# Reading a Helical, Acidic Surface: Lessons from One Binder Design Run

What does the binder see when it looks at this target? Mostly the sides of two helices, with a short loop at the start of the chain. The surface is mixed: greasy side chains, two of them aromatic, lie among several acidic ones. A binder here has both oil and negative charge to answer. The target is a small coiled-coil domain-containing protein from Pseudomonadota, and the sequence shown may be one domain of it.

Target sequence: MTDEDDVEFRAELVRLQQEHRDLDAAIAALQLSPARDLLQLQRLKKRKLQLRDRIAFIEDQITPDIIA

The binder is a minibinder of 89 residues, and it meets this surface with its second and fourth helices.

Starting design: SAADSRRVRLLRRVARLVQREGVSVMMPAGRAARRLIAGMSIGEVDAAMRLLDEARRAVAGRENLEFFFEFNRRFARNQRRRLARRLAQ

Here is the predicted structure of the unmutated complex.
């Protein structure tokens, strides 16, 4: 992984992590709402899972083996 | 030709594995793809970018697999840019 790739992919990682945090807040707010929209809640949870998978993938590609 | 190189053939096999097995193999497949691409010539990288774009289209609708192939295509493009800069020097 070169410095150029590292900068680009870390910037994408930061963007995805921010979106994941924003989704957490949105999901929490919907769950507390008296007029819960179950379909909208499921859509946000699906997107959150997609973001977790993408974040984990990028972290694996750019992060050295932390066990070693 | 560059399209028939061992590295390109192995990358094609990695892409087919991801198409078949899905997200469960994305991490080791990504590491393999990155290693293969890092060793490629410009001609091989051009073939790899076409192969990865074809694979992305083949998995249309499976969004995490689309992401996988686009990520690796961007890595290949960055490698191509590095190789092109070396040739210009």
């Amino acid at each position: 992984m070169t410095d150029e790739d590292d900068v680009e992919f870390r910037a994408e990682l930061v963007r995805l992590q921010q979106e994941h945090r924003d989704l957490d807040a949105a999901i929490a707010a919907l769950q507390l709402s008296p007029a819960r929209d179950l379909l909208q809640l499921q859509r946000l949870k699906k997107r959150k899972l997609q973001l977790r998978d993408r974040i984990a993938f990028i972290e694996d590609q750019i992060t050295p083996d932390i066990i070693a | 030709s560059a399209a028939d190189s061992r590295r390109v053939r192995l990358l094609r096999r990695v892409a087919r594995l991801v198409q078949r097995e899905g997200v469960s193999v994305m991490m080791p497949a990504g590491r393999a793809a990155r290693r293969l691409i890092a060793g490629m010539s410009i001609g091989e990288v051009d073939a790899a970018m076409r192969l990865l774009d074809e694979a992305r289209r083949a998995v249309a609708g499976r969004e995490n697999l689309e992401f996988f192939f686009e990520f690796n295509r961007r890595f290949a493009r960055n490698q191509r840019r590095r190789l092109a800069r070396r040739l210009a020097q």

The greasy part of the target's surface centres on Phe9, Phe57 and Ile58. Around it lie the acids Glu4, Asp5, Glu8, Glu12, Asp53 and Asp60. Every structure and every outcome below is computed, read from a structure prediction model's confidence in the interface; nothing was measured. Each design changes the template, meaning the best design so far. Try to answer each question before reading on.

## 1. Phe75Val

What's the likely effect of Phe75Val, on the binder's helix 4?

Prediction: likely no real change in binding, so the template stays as it was. In the template, Phe75 rests against the target's Met1, Asp5 and Phe9. Val75 keeps only Phe9, while the binder's Met27 picks up a contact with Phe57. Valine is smaller but still hydrophobic, which may be enough beside Phe9.

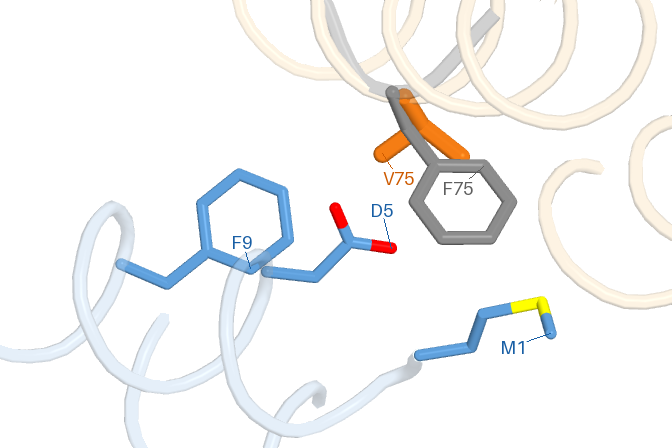
Phe75Val in close-up, with the old side chain in gray, the new one in orange and the target's Met1, Asp5 and Phe9 in blue. Only one of the repeated predictions is pictured each time, with dashes for its possible hydrogen bonds; the text counts only contacts that most of the models share.

## 2. Arg74Asn

Categorise Arg74Asn, one position earlier on helix 4: affinity-enhancing, affinity-reducing, or affinity-neutral?

Prediction: affinity-neutral, and the template is kept. Arg74 forms a salt bridge with the target's Glu12. Asn74 has no charge to offer and settles into no lasting contact, and the neighbouring Asn78 loses its hydrogen bond to Asp5. That the predicted binding holds anyway suggests that this salt bridge carries little weight by itself.

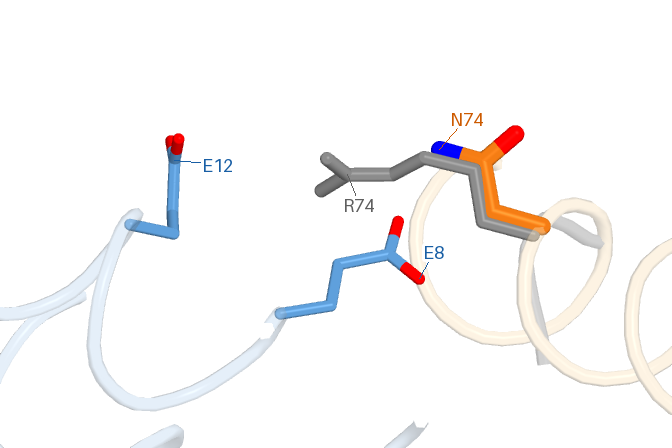
Arg74Asn in close-up, with the target's Glu8 and Glu12.

## 3. Arg34Ile and Arg74Glu

Is the pair Arg34Ile, on helix 2, and Arg74Glu, on helix 4, a gain-of-affinity change?

Prediction: no, it reduces affinity, and by a large margin. The template is unchanged. Arg34 makes only slight contact with the target's Met1 and Gln61, while Arg74 pairs with Glu12. In the new design the model cannot place either replacement with confidence. Glutamate would bring negative charge towards an acidic patch, so repulsion is a plausible reason, but the two mutations arrive together and their shares can't be separated.

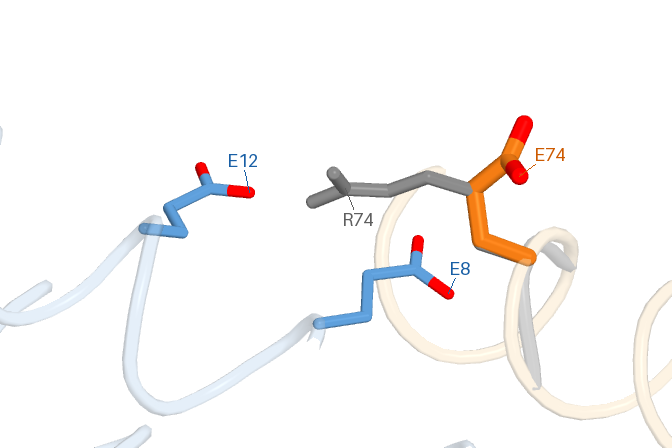
Arg74Glu in close-up, the variant laid onto the earlier design's pose, with the target's Glu8 and Glu12.

## 4. Arg74Tyr

Thinking about Arg74Tyr for the binder. Worth it?

Prediction: probably not; binding is predicted to fall, and the template stays. The salt bridge to the target's Glu12 goes, and the model is unsure where Tyr74 sits. Is the lost charge to blame? Not by itself, since asparagine loses it too at no predicted cost. The bulk of the aromatic ring may be the difference, though the contacts don't settle it.

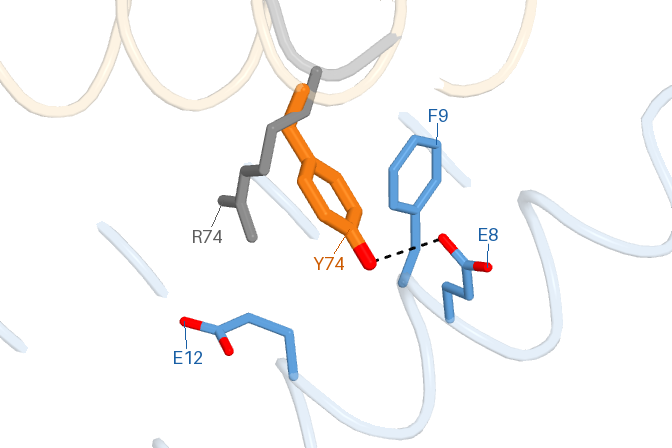
Arg74Tyr in close-up, with the target's Glu8, Phe9 and Glu12.

## 5. Met27His and Phe71Ser

What is the expected binding outcome of Met27His, on helix 2, together with Phe71Ser, on helix 4?

Prediction: probably much diminished binding, so neither mutation is carried forward. Met27 lies against the target's Ala56 and Asp60. Phe71 touches more: Phe9, Phe57, Ile58 and Gln61. Neither His27 nor Ser71 gets a reliable position. Serine is small and polar, a poor stand-in for a ring among hydrophobic neighbours, but the design doesn't show how much of the loss belongs to each mutation.

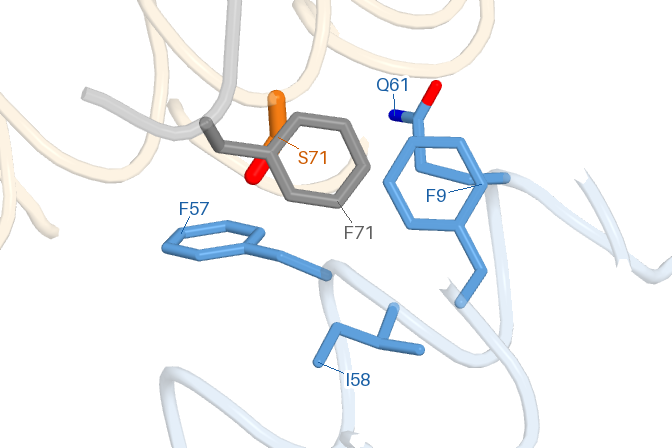
Phe71Ser in close-up, with the target's Phe9, Phe57, Ile58 and Gln61.

## 6. Arg82Asn

What's the likely effect of Arg82Asn, further along helix 4?

Prediction: likely no real change in binding; the template remains. Arg82 touches and hydrogen-bonds the target's Thr2 and forms a salt bridge with Asp5. Asn82 keeps only a hydrogen bond to Asp5. Around it, the binder's Arg81 forms a new salt bridge with Asp5, Asn78 now lies against that same residue, and Arg34 hydrogen-bonds the backbone of Gln61, while Phe75 lets go of Asp5. These new contacts may offset what the arginine gave.

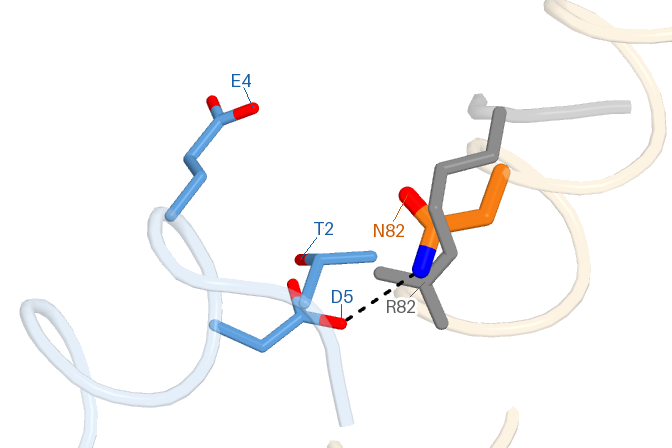
Arg82Asn in close-up, with the target's Thr2, Glu4 and Asp5.

## 7. Phe67Val and Arg81Asn

Categorise Phe67Val with Arg81Asn, both on helix 4: affinity-enhancing, affinity-reducing, or affinity-neutral?

Prediction: affinity-reducing, so the template is kept. Phe67 covers the target's Arg54, Phe57 and Ile58, whereas Arg81 has no lasting contact in the template. The model places neither new side chain confidently. Valine has less surface than phenylalanine to cover those neighbours, which may matter here, but the double change leaves the cause open.

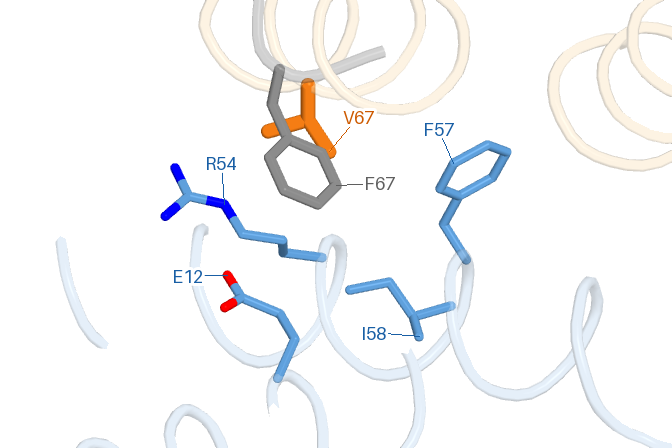
Phe67Val in close-up, with the target's Glu12, Arg54, Phe57 and Ile58.

## 8. Arg85Met

Is Arg85Met, near the end of helix 4, a gain-of-affinity substitution?

Prediction: no, affinity is unchanged, and so is the template. Arg85 forms a salt bridge with the target's Glu4; Met85 has no charge and finds no stable partner. As with Arg74Asn, one salt bridge disappears at no predicted cost, so this one seems to add little on its own.

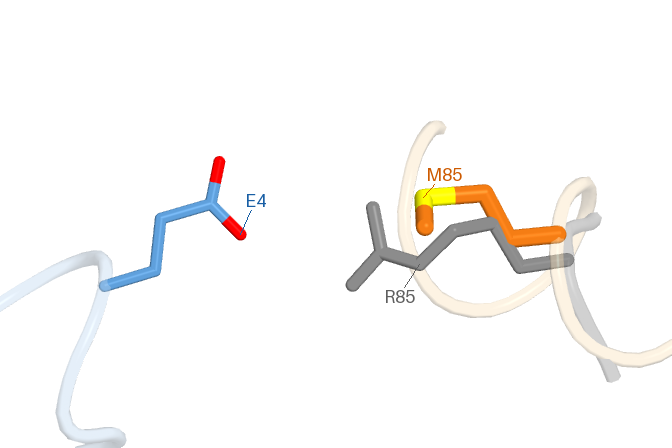
Arg85Met in close-up, with the target's Glu4.

## 9. Met27Asn and Asn64Arg

Thinking about Met27Asn, on helix 2, with Asn64Arg, on helix 4. Worth it?

Prediction: probably, yes. A gain in binding is predicted, and this design becomes the new template with both mutations. Met27 touched the target's Ala56 and Asp60; Asn27 stays against Asp60, and its backbone hydrogen-bonds Gln61. Asn64 hydrogen-bonded Asp53 and Arg54; Arg64 instead lies against Asp53 and forms a salt bridge with it. Opposite charges at position 64 offer a sensible reason, but this design can't divide the credit.

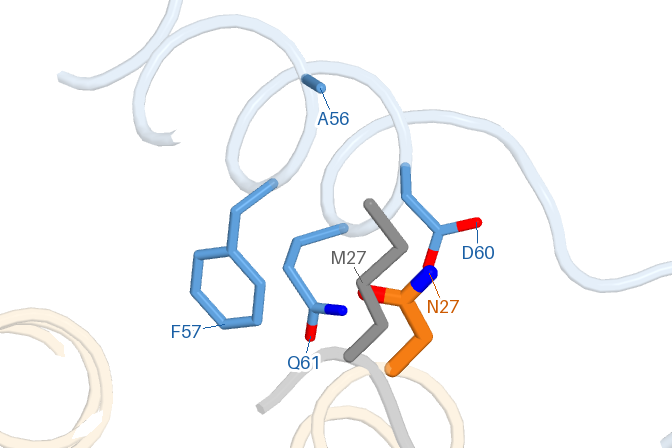
Met27Asn in close-up, with the target's Ala56, Phe57, Asp60 and Gln61.

## 10. Phe75Tyr

What is the expected binding outcome of Phe75Tyr, back at a position already seen on helix 4?

Prediction: probably diminished binding; the template stays. Phe75 now rests on the target's Met1 and Asp5. Tyr75 gives up Met1 and gains Phe9, so the contacts alone don't explain the fall. The added hydroxyl is polar and may be unwelcome in a partly greasy spot, where valine cost nothing in the earlier template.

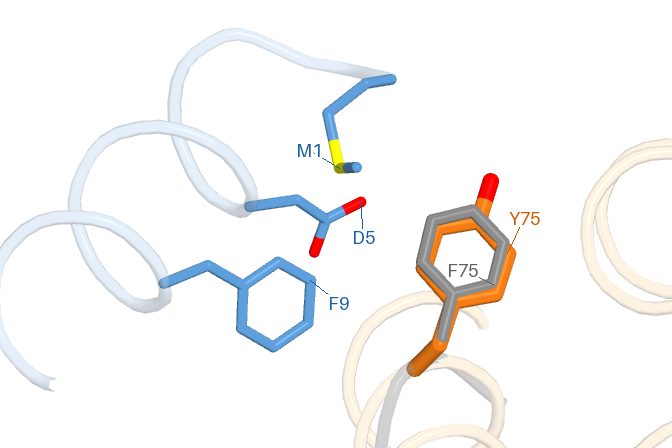
Phe75Tyr in close-up, with the target's Met1, Asp5 and Phe9.

## 11. Arg34Gln and Phe71Leu

What's the likely effect of Arg34Gln, on helix 2, combined with Phe71Leu, on helix 4?

Prediction: likely a large loss in binding, and the template is unchanged. In this template Arg34 does more than at the start: it lies against the target's Met1 and hydrogen-bonds Gln61, including its backbone. Phe71 still covers Phe9, Phe57, Ile58 and Gln61. Both replacements are left without a trustworthy position. Glutamine gives up the charge and leucine gives up the ring, and either could contribute.

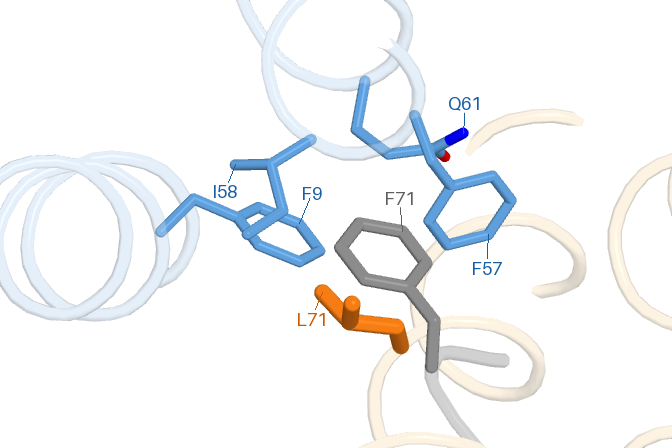
Phe71Leu in close-up, with the target's Phe9, Phe57, Ile58 and Gln61.

## 12. Leu10Glu and Phe75Leu

Categorise Leu10Glu, on helix 1, with Phe75Leu, on helix 4: affinity-enhancing, affinity-reducing, or affinity-neutral?

Prediction: affinity-enhancing, so both mutations enter the new template. Position 10 has no steady contact with the target before or after. Phe75 touched Met1 and Asp5; Leu75 touches Asp5 and Phe9. Elsewhere, the backbone of the binder's Arg31 hydrogen-bonds Gln61, and Glu63 comes up against Gln50. Leucine is hydrophobic without being aromatic, which may suit the place beside Phe9, though Leu10Glu could have helped in some way the contacts don't show.

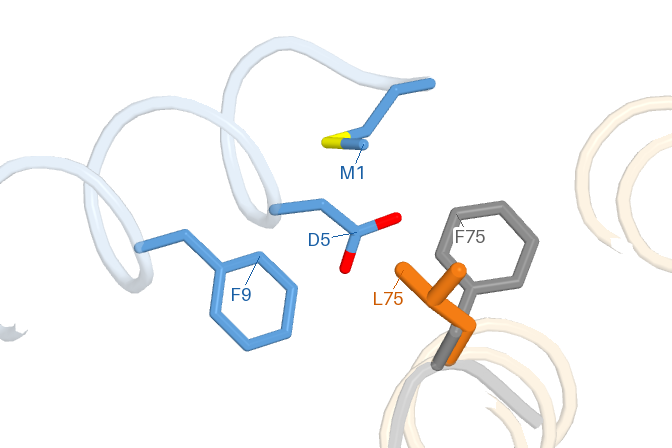
Phe75Leu in close-up, with the target's Met1, Asp5 and Phe9.

## 13. Asn27Pro and Val45Leu

Is Asn27Pro, on helix 2, with Val45Leu, on helix 3, a gain-of-affinity change?

Prediction: no, it reduces affinity, and the template stays. Asn27 lies against the target's Asp60 and hydrogen-bonds Gln61 through its backbone. Pro27 has only a marginal touch on those two residues, and Arg31 loses its own backbone hydrogen bond to Gln61. Position 45 makes no steady contact either way. Proline tends to disturb helices, so it is the likelier culprit, though the pair wasn't separated.

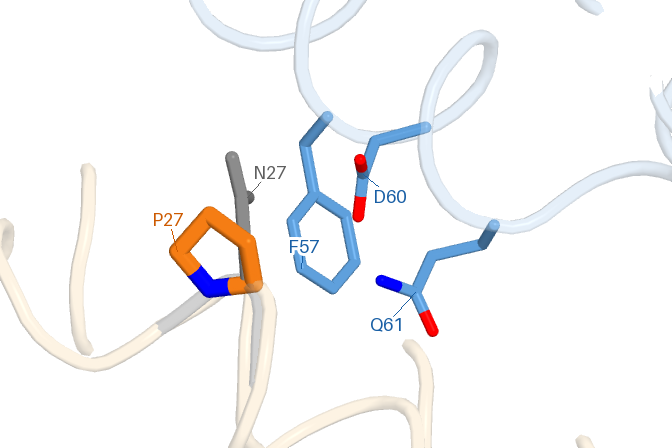
Asn27Pro in close-up, with the target's Phe57, Asp60 and Gln61.

## 14. Phe67Leu and Arg85Ala

Thinking about Phe67Leu with Arg85Ala, both on helix 4. Worth it?

Prediction: probably not; binding is predicted to fall a long way, and the template is kept. Leu67 still touches the target's Arg54 and Phe57 but loses Ile58, and Ala85 gives up the salt bridge with Glu4. The disturbance spreads: Asn27 loses both its contacts, Arg31 loses its salt bridge with Asp60, and like charges come close, the binder's Glu63 to Asp53 and its Arg74 to Arg54. A new salt bridge from Glu70 to Arg54 doesn't make up for this. Leucine's smaller, ring-free side chain may fill the site less well, but the cause remains shared.

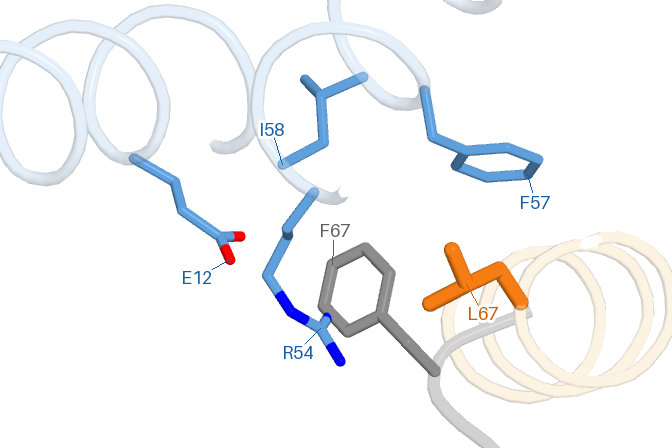
Phe67Leu in close-up, with the target's Glu12, Arg54, Phe57 and Ile58.

## 15. Leu75Phe and Arg85His

What is the expected binding outcome of Leu75Phe with Arg85His, both on helix 4?

Prediction: probably diminished binding, with no change of template. Leu75 and Phe75 both touch the target's Asp5 and Phe9, so the listed contacts at that position don't account for the fall. His85 loses the salt bridge with Glu4, and Arg74 loses one with Glu8. Less charge pairing with an acidic surface is a possible reason, but which mutation matters more is unknown.

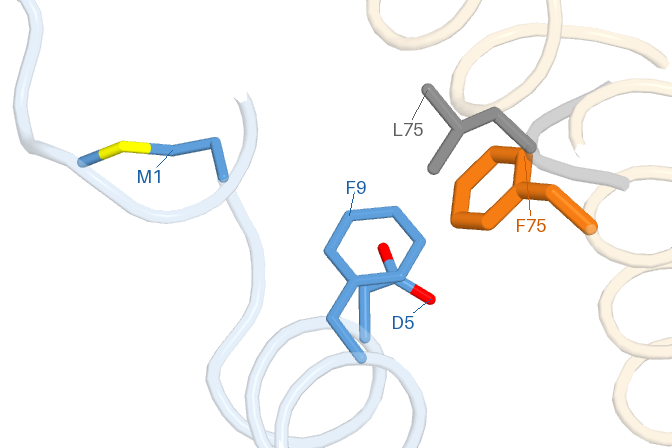
Leu75Phe in close-up, with the target's Met1, Asp5 and Phe9.

## 16. Phe68Ala

What's the likely effect of Phe68Ala, on helix 4?

Prediction: likely a gain in binding, and Ala68 joins the new template. Both the old ring and the small new side chain touch the target's Phe57, so the contacts don't explain the gain. Perhaps a bulky ring is simply more than this position needs. Since the mutation was made alone, the predicted gain is its own.

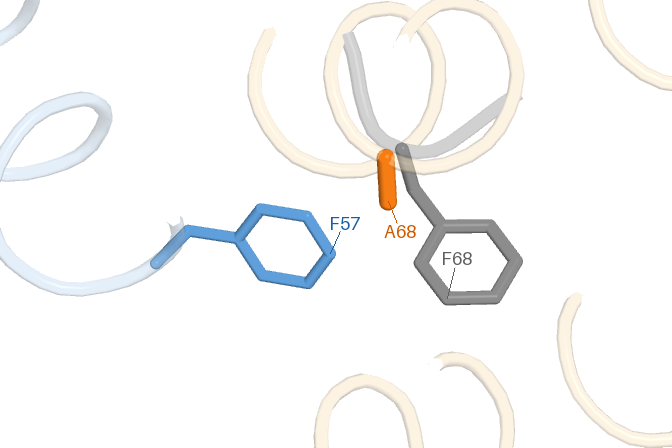
Phe68Ala in close-up, with the target's Phe57.

## 17. Arg64Asn

Categorise Arg64Asn, on helix 4: affinity-enhancing, affinity-reducing, or affinity-neutral?

Prediction: affinity-reducing, and strongly so; the template keeps Arg64. The arginine lies against the target's Asp53, while Asn64 makes a hydrogen bond to the same residue. Why would a hydrogen bond do worse? Asparagine has no positive charge to set against the aspartate, which is a likely reason. This mutation came alone, so in this template the predicted loss belongs to position 64.

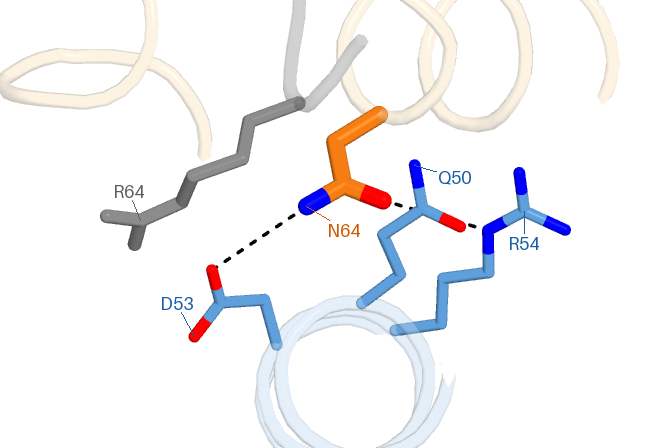
Arg64Asn in close-up, with the target's Gln50, Asp53 and Arg54.

## 18. Phe71Tyr

Is Phe71Tyr, on helix 4, a gain-of-affinity substitution?

Prediction: no, affinity is unchanged, and Phe71 stays in the template. Phe71 touches the target's Phe9, Phe57, Ile58 and Gln61; Tyr71 keeps all but Ile58. The aromatic ring survives, and that may be what matters most here, with the extra hydroxyl tolerated.

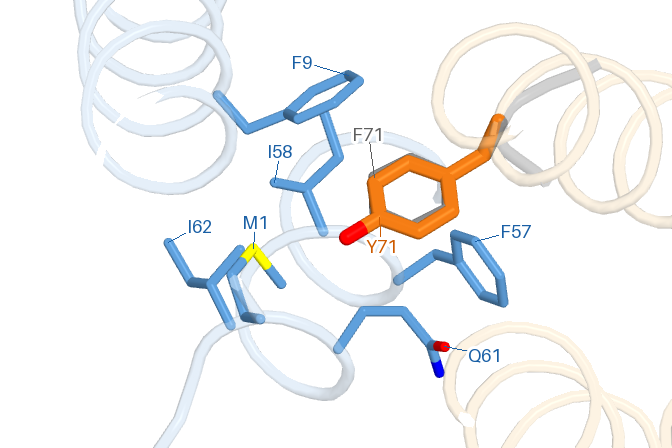
Phe71Tyr in close-up, with the target's Phe9, Phe57, Ile58, Gln61 and nearby Met1 and Ile62.

## 19. Arg31Lys and Arg64Tyr

Thinking about Arg31Lys, on helix 2, with Arg64Tyr, on helix 4. Worth it?

Prediction: probably not; binding is predicted to fall sharply, and the template stands. Arg31 forms a salt bridge with the target's Asp60, and its backbone hydrogen-bonds Gln61. Arg64 lies against Asp53. The model can't settle either new side chain. Lysine keeps the positive charge but tyrosine does not, and Arg64Asn alone was already costly, so Arg64Tyr probably contributes. What Arg31Lys adds can't be told.

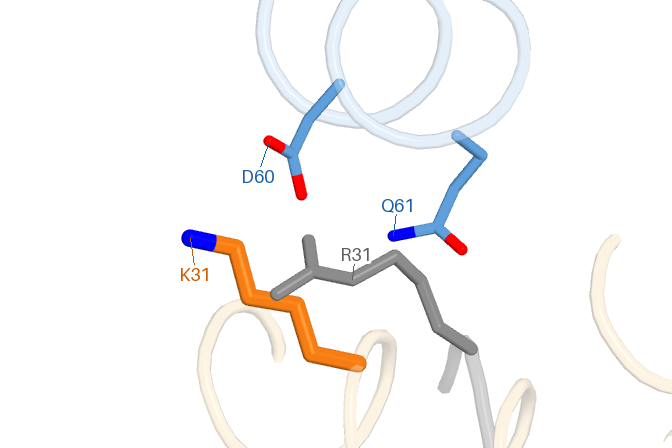
Arg31Lys in close-up, with the target's Asp60 and Gln61.

## The design that stands at the end

The best design overall is the one reached with Phe68Ala. It carries Leu10Glu, Met27Asn, Asn64Arg, Phe68Ala and Phe75Leu, and it is predicted to be far better than the start, with a confidently modelled interface.

Final design: SAADSRRVRELRRVARLVQREGVSVMNPAGRAARRLIAGMSIGEVDAAMRLLDEARRAVAGRERLEFAFEFNRRLARNQRRRLARRLAQ

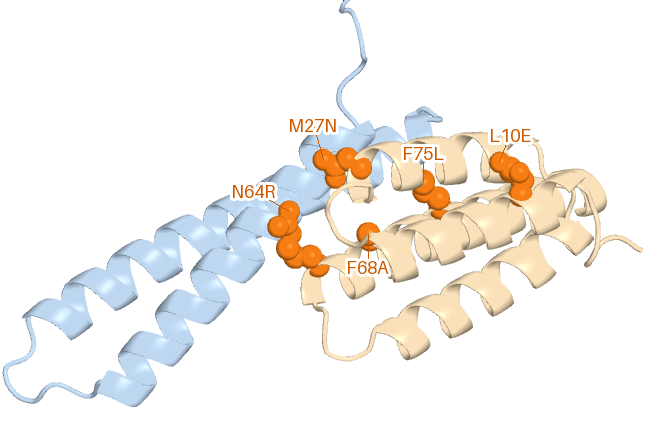
The whole final complex, with the target in pale blue, the binder in pale orange and the side chains that differ from the start as orange spheres.

## What this target wants from a binder

Where does the interface live? Mainly on helix 4, with support from helix 2. At its centre, the predictions favor an aromatic ring at position 71, against the target's Phe9 and Phe57: tyrosine is tolerated, while serine and leucine appear only in pairs that fall far. Phenylalanine at 67 also looks worth keeping, since valine and leucine both sit in losing pairs, though neither was tried alone.

Does every greasy position want a ring? No. Position 68 does better with alanine. Position 75 seems to suit a hydrophobic side chain without a ring: valine is neutral, leucine arrives with a gain, and tyrosine is a loss. Leucine's share of that gain is unproven.

What about charge? The clearest case is arginine at 64, facing Asp53; asparagine there is predicted to cost a great deal. Arginines at 31 and 34 fit the same acidic, polar surroundings, but their replacements were tested only in pairs. The arginines at 74, 82 and 85 look more forgiving, as each could be swapped singly for a neutral residue without predicted harm, at least in the starting design. Even so, tyrosine at 74 is a predicted loss, and glutamate there belongs to a pair that falls far.

At position 27, asparagine beside Asp60 and Gln61 came in with a gain, while histidine and proline came in losing pairs. So the predictions favor keeping the central rings, matching Asp53 with positive charge, and trimming bulk where a small side chain will do. They advise against adding acids opposite the target's own, and against putting proline into the contacting helix.